# Point edits in a minibinder against a Bet v I/Major latex protein domain

The target is a Bet v I/Major latex protein domain-containing protein from Mesangiospermae.

Target sequence: MASNGKIEADLEVKSSTNKIWDIILDSATMFPKIFTEQYKSIEVLEGDGKSVGSIKLIKYQEGVPNVTFSKEKVETVDETNKSLTYSVIEGELLNYYKNFKVNVIVSAKGDGSLVKLSCEFEKASEEIPDPSNIKDFAVKSFQDLDAYILTKA

Starting binder: SVEEEVERAIRFAERFLRRLRRRERRSGGEKRRELRKMIRGIEEGIREVRRKARKDPKLAAAAIFFLSFYFLIYYMEFKALERQ

Backbone model:
């Protein structure tokens, strides 16, 4: 972990912190509804899907090469500060990045929110690029999440 | 095999490119520029997969993985354009 890589992204969104946070916590239910083109299903394998120790099985849309599933474990949840960390414990991602952890923090910014994302990881080899693809996917996902909330309002 | 995975990934990318190119021809302005950017990104990704496949199977697999996450991004953007 100490010699490992880290990438970060910040994005400002228009939705309130509570609305964004509630969907993040309820992602097993909400993400397949919002991101129908990306997720075939998200199943809670252990726990309630929201609390520390919960494990979720994410199945991506069929036919996408070399990206079929991921298992994620909830490592920390701070409801007061709206901060959550999860780790990837199974999936093709682990062929390229070991000890992959993602932190999401949602805070107020003006009339909307600031979403801060960070990834910590260990590359499987030096030739593997930083996981900017996964960062870009996460950023796009939160942009679309914001749009979804605003449309429902 | 790696060769089969590479062929499968390239066929998938080429099918997606055909859809993007059809929509790009019917589009103008900013939508057309966005579609052209997506098309160029996927074309570059295909070249990278092919280049890596000639050198090292592990790097080819990584290139496919990298390209495939961008498929998820581009598919979201393509679907948004279809709703207009």
């Amino acid at each position: 972990m100490a010699s490992n890589g880290k990438i970060e992204a910040d994005l400002e969104v228009k939705s309130s912190t509570n609305k964004i946070w509630d969907i993040i916590l309820d992602s097993a239910t909400m993400f397949p509804k919002i991101f129908t083109e990306q997720y075939k299903s998200i199943e809670v394998l252990e726990g309630d899907g929201k609390s520390v120790g919960s494990i979720k099985l994410i199945k991506y849309q069929e036919g996408v090469p070399n990206v079929t599933f991921s298992k994620e474990k909830v490592e920390t949840v701070d409801e007061t500060n709206k901060s959550l960390t999860y780790s990837v414990i199974e999936g093709e991602l682990l062929n390229y990045y070991k000890n992959f952890k993602v932190n999401v923090i949602v805070s107020a910014k003006g009339d909307g929110s600031l979403v801060k994302l960070s990834c910590e990881f260990e590359k499987a080899s030096e030739e593997i690029p930083d996981p900017s693809n996964i960062k870009d996917f996460a950023v796009k996902s939160f942009q679309d999440l914001d749009a979804y909330i605003l449309t429902k309002a | 095999s790696v060769e089969e995975e590479v062929e499968r990934a390239i066929r998938f990318a080429e099918r997606f490119l055909r859809r993007l190119r059809r929509r790009e021809r019917r589009s103008g302005g900013e939508k057309r520029r966005e579609l052209r950017k997506m098309i160029r990104g996927i074309e570059e990704g295909i070249r990278e997969v092919r280049r890596k496949a000639r050198k090292d199977p592990k790097l080819a697999a990584a290139a496919i993985f990298f390209l495939s996450f961008y498929f998820l991004i581009y598919y979201m953007e393509f679907k948004a354009l279809e709703r207009q």

All structures and effects described here are a model's predictions, plausible but untested by experiment.

## Phe65→Leu

Phe65→Leu makes predicted binding much weaker than in the template (the best design so far, here the starting binder). From the binder's third helix, Phe65 nestles against the target's Val67, Glu92, Leu93, Tyr96 and Ile134. The mutant has no reliable bound arrangement, suggesting that this largely nonpolar patch needs a broader side chain than leucine.

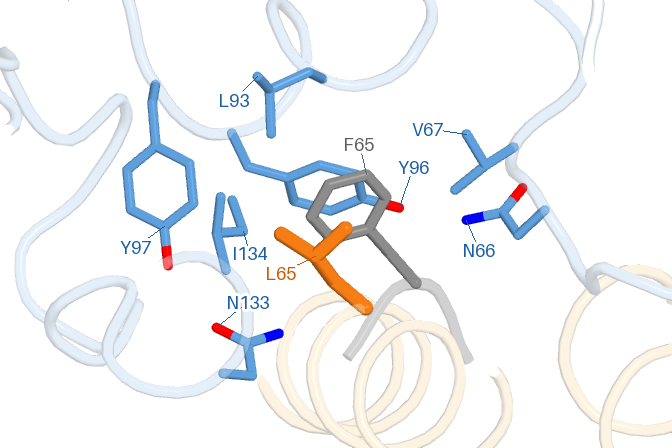
Phe65→Leu, with the old side chain in gray, the new one in orange and target residues, including Val67, Leu93 and Tyr96, in blue. The close-ups each come from a single predicted structure, whose polar contacts are dashed; the text goes by what most predictions agree on, which may be fewer bonds.

## Leu59→Ala

Leu59→Ala is predicted to be tolerated, without a gain, so the template stays. On helix 3, Leu59 rests against the target's Glu127. Alanine gives up that contact, and binder Leu72 loses touch with target Tyr60, apparently at little cost.

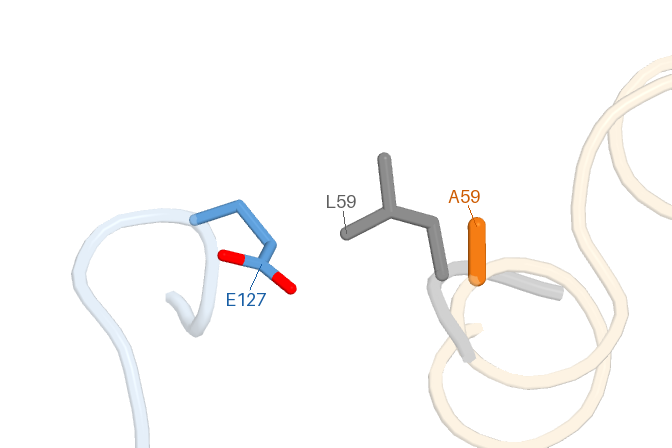
Leu59→Ala beside the target's Glu127.

## Phe69→Gln

With Phe69→Gln, predicted affinity decreases sharply. One helical turn beyond binder Phe65, this ring meets the target's Val67, Asn133, Ile134 and Phe137. The mutant cannot be placed with confidence, probably because a polar amide is a poor partner for so much hydrocarbon.

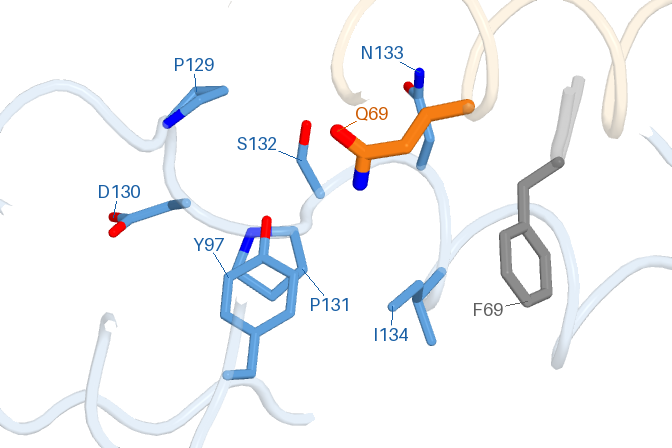
Phe69→Gln with target residues including Tyr97, Pro129, Asn133 and Ile134.

## Leu72→Trp

The Leu72→Trp mutant comes out far behind in the prediction. Leu72, on helix 3, fits against the target's Gln38, Tyr60 and Phe137, whereas tryptophan yields no dependable complex. Its double ring may be too bulky for the space.

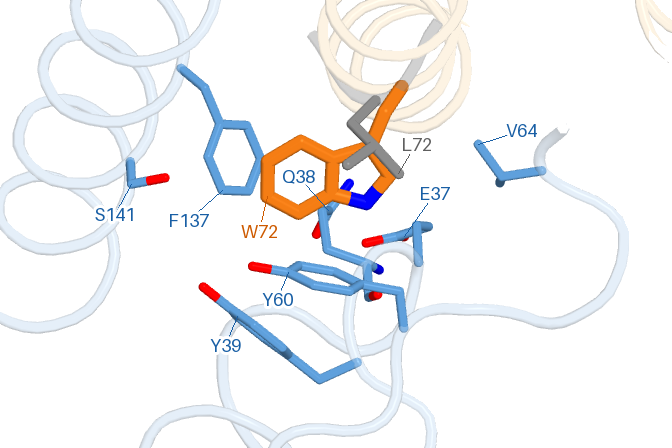
Leu72→Trp laid onto the template's pose, near target Gln38, Tyr60 and Phe137.

## Ser68→Ala

Ser68→Ala leaves predicted binding about the same and is not kept. This helix 3 serine hydrogen-bonds to the backbone of target Pro65 and touches target Val67. Alanine retains only the Val67 contact, while binder Met76 picks up target Phe35 and Asp144. The hydrogen bond seems dispensable, or else the new packing offsets its loss.

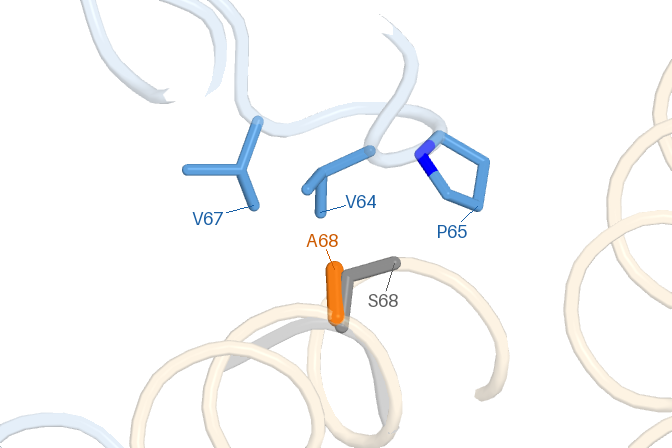
Ser68→Ala next to the target's Val64, Pro65 and Val67.

## Ser68→Trp

Ser68→Trp is predicted to be severely damaging. Serine lies close against the target loop carrying Pro65 and Val67, and with tryptophan no convincing binding mode emerges. Since alanine is tolerated, crowding is a likelier cause than the missing hydroxyl.

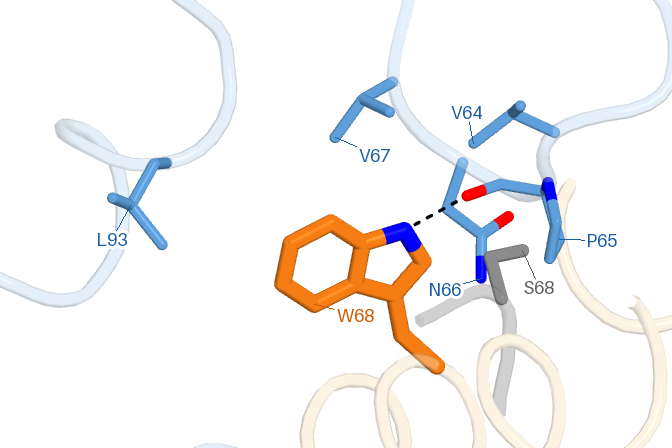
Ser68→Trp with target residues including Pro65, Asn66, Val67 and Leu93.

## Phe12→Tyr

Phe12→Tyr is predicted to boost binding greatly, and this mutant becomes the template. Both rings reach from helix 1 to the target's Gly63 and Pro65, so the contacts do not explain the gain. Tyrosine's hydroxyl may suit the polar backbone and water around this loop while the ring continues to cover the proline.

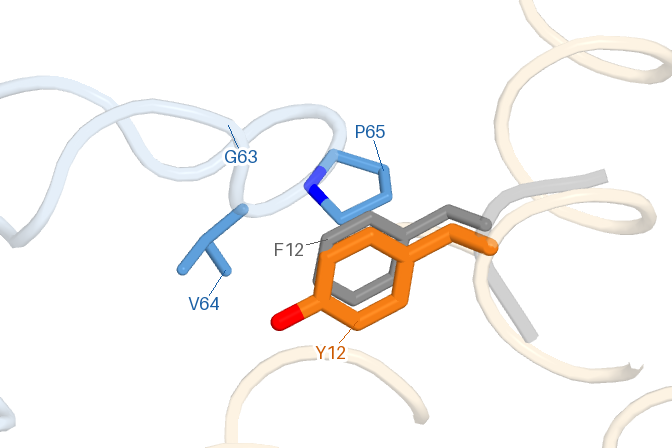
Phe12→Tyr alongside target Gly63, Val64 and Pro65.

## Ala61→Ser

Predicted binding is stronger with Ala61→Ser, which joins Tyr12 in the template. Before and after, this helix 3 position makes backbone hydrogen bonds with the target's Asn66 and Tyr96. No new contact accounts for the improvement, though a small polar side chain plausibly suits those neighbours.

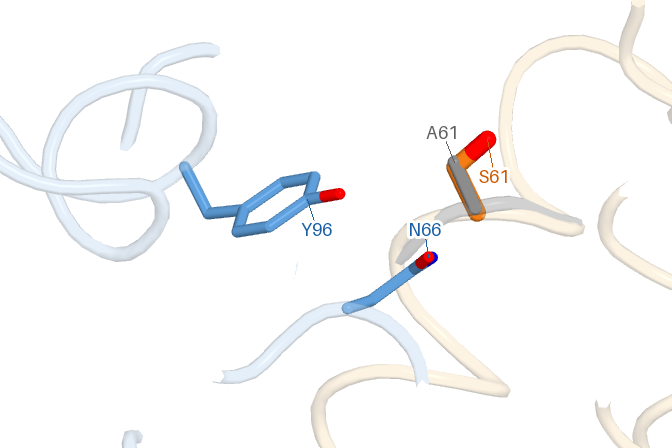
Ala61→Ser with the target's Asn66 and Tyr96.

## Ile73→Thr

Ile73→Thr is predicted to diminish binding. From helix 3, isoleucine lies against Asp136, Phe137 and Lys140 on a target helix. Threonine no longer reaches Asp136, and binder Tyr70 loses its hydrogen bond and packing with that same aspartate. Contacts form elsewhere, but they apparently cannot make up for the looser fit here.

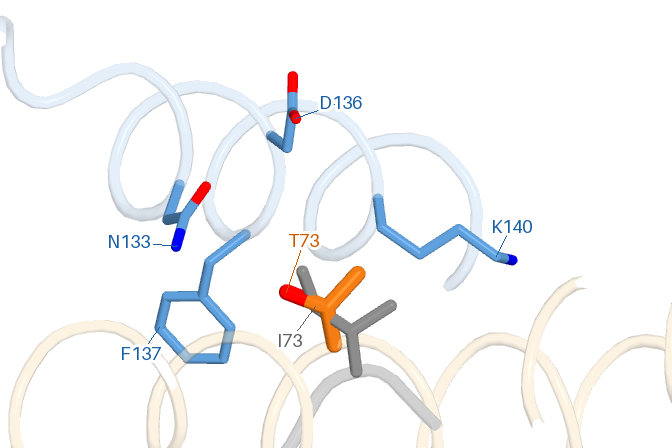
Ile73→Thr facing target Asn133, Asp136, Phe137 and Lys140.

## Lys58→Leu

Predicted affinity is essentially unchanged by Lys58→Leu, so the template keeps lysine. On helix 3, Lys58 has no lasting target partner, while leucine reaches the target's Tyr96 and Ile128. Binder Ser61 also adds hydrogen bonds to target Asn66 and Tyr96, although binder Phe65 loses target Glu92. A busier interface is not necessarily a better one.

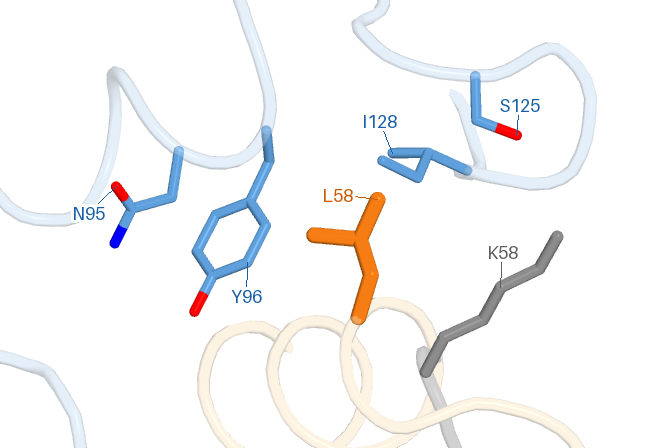
Lys58→Leu near the target's Asn95, Tyr96, Ser125 and Ile128.

## Ala80→Ser

Ala80→Ser comes out behind in the prediction. Neither residue consistently touches the target from this position late in helix 3, so the effect is probably indirect, perhaps through serine's lower helix propensity. Amid gains and losses elsewhere, binder Ser68 parts from target Val67, and binder Tyr70 loses its hydrogen bond to target Asp136.

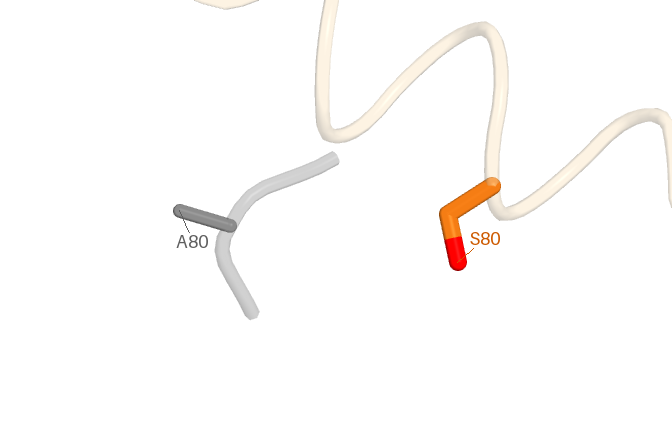
Ala80→Ser with the old binder laid onto the new pose and no target residue near enough to draw.

## Leu59→Asn

Leu59→Asn gives weaker predicted binding. Asparagine only grazes the target's Glu127, which leucine leans on. Alanine loses that contact without penalty in the earlier template, so the cause may instead be asparagine's polarity or its poor fit to a helical backbone.

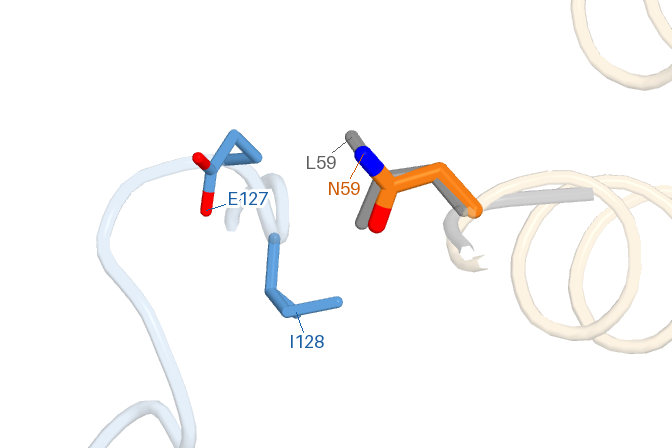
Leu59→Asn beside target Glu127 and Ile128.

## Ile73→Asn

Predicted affinity decreases steeply with Ile73→Asn. Isoleucine's packing against the target's Asp136, Phe137 and Lys140 gives way to an uncertain placement of the whole binder. As with threonine, a more polar group probably does a poor job of covering the target's aromatic ring and the hydrocarbon stem of its lysine.

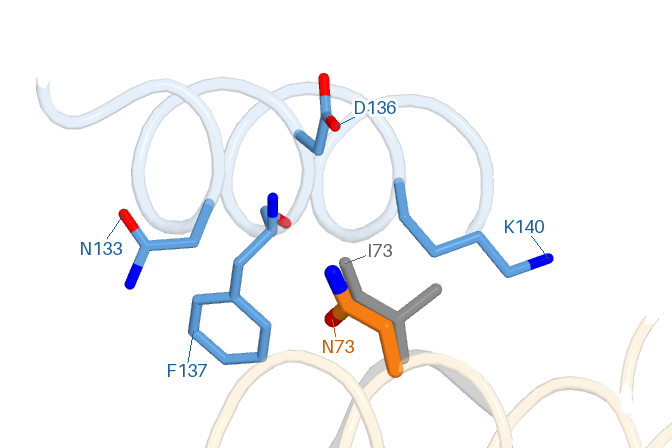
Ile73→Asn superimposed on the template's pose, near target Asp136, Phe137 and Lys140.

## Ile73→Leu

Ile73→Leu is predicted to be highly damaging. Leucine keeps the target's Asp136 and Lys140 but misses Phe137, and binder Tyr70 again disengages from target Asp136. Leucine is an isomer of isoleucine, so the substitutions here together suggest that both nonpolar character and branching shape matter.

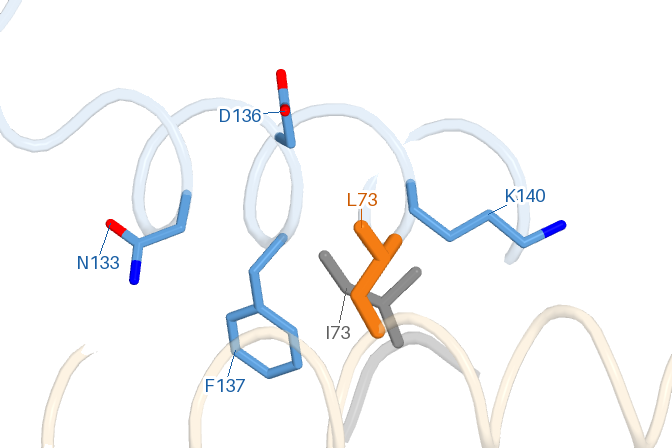
Ile73→Leu opposite the target's Asn133, Asp136, Phe137 and Lys140.

## Phe65→Met

With Phe65→Met, predicted binding is far weaker. Methionine holds on to the target's Leu93 and Tyr96 but loses Val67, Glu92 and Ile134, and the backbone hydrogen bond between binder Ser61 and target Asn66 disappears. Like leucine, it is hydrophobic but seems unable to span the patch as a flat ring does.

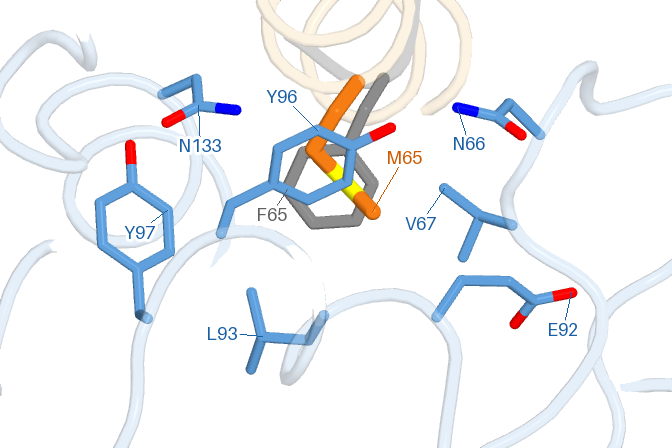
Phe65→Met among target residues including Val67, Glu92, Leu93 and Tyr96.

## Tyr75→Lys

Tyr75→Lys is predicted to be advantageous and enters the template. Both side chains extend from helix 3 to the target's Glu37, but lysine brings a complementary charge. Binder Arg19 also gains a salt bridge to Glu37 as binder Lys79 leaves it. Farther away, binder Phe65 adds contact with target Asn66, and binder Phe66 forms a backbone hydrogen bond with target Asn133. Better charge matching is a likely contributor, though these other shifts may also help.

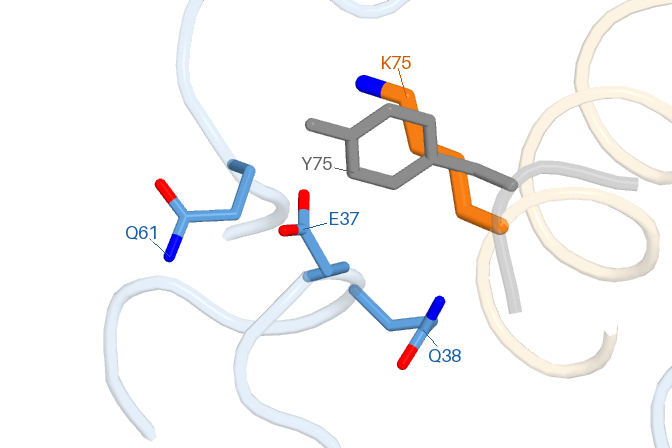
Tyr75→Lys with the target's Glu37, Gln38 and Gln61.

## The resulting design and what the target wants

The best design carries Phe12→Tyr, Ala61→Ser and Tyr75→Lys. It comes out far ahead of the starting binder in the prediction, with a confidently modelled interface.

Final binder: SVEEEVERAIRYAERFLRRLRRRERRSGGEKRRELRKMIRGIEEGIREVRRKARKDPKLASAAIFFLSFYFLIYKMEFKALERQ

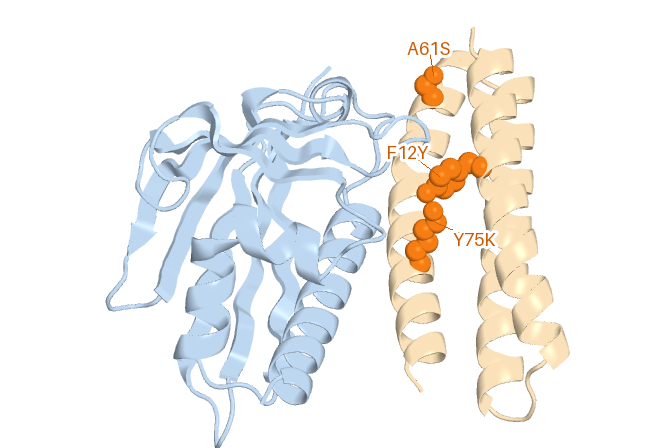
The final complex, with the target in pale blue, the binder in pale orange and side chains that differ from the start as orange spheres.

The predictions favor a closely fitted hydrophobic face on binder helix 3. That means phenylalanines at 65 and 69 against the target's Val67 and Ile134, with leucine at 72 and isoleucine at 73 against its Phe137. Binder position 68 should stay small, as serine or alanine.

Around that core, they favor binder Tyr12 over the target's Pro65 loop, binder Ser61 beside target Asn66, and positive charge from binder Lys75 and Arg19 near target Glu37. The hydrogen bond from binder Tyr70 to target Asp136 may be worth preserving, since several mutants with weaker predicted binding lose it, although no edit tests it directly.

In the binder, the predictions argue against tryptophan at 68 or 72, polar replacements at 69 or 73, asparagine at 59 and serine at 80. Even conservative swaps in the core, such as leucine or methionine at 65 and leucine at 73, carry a large predicted cost.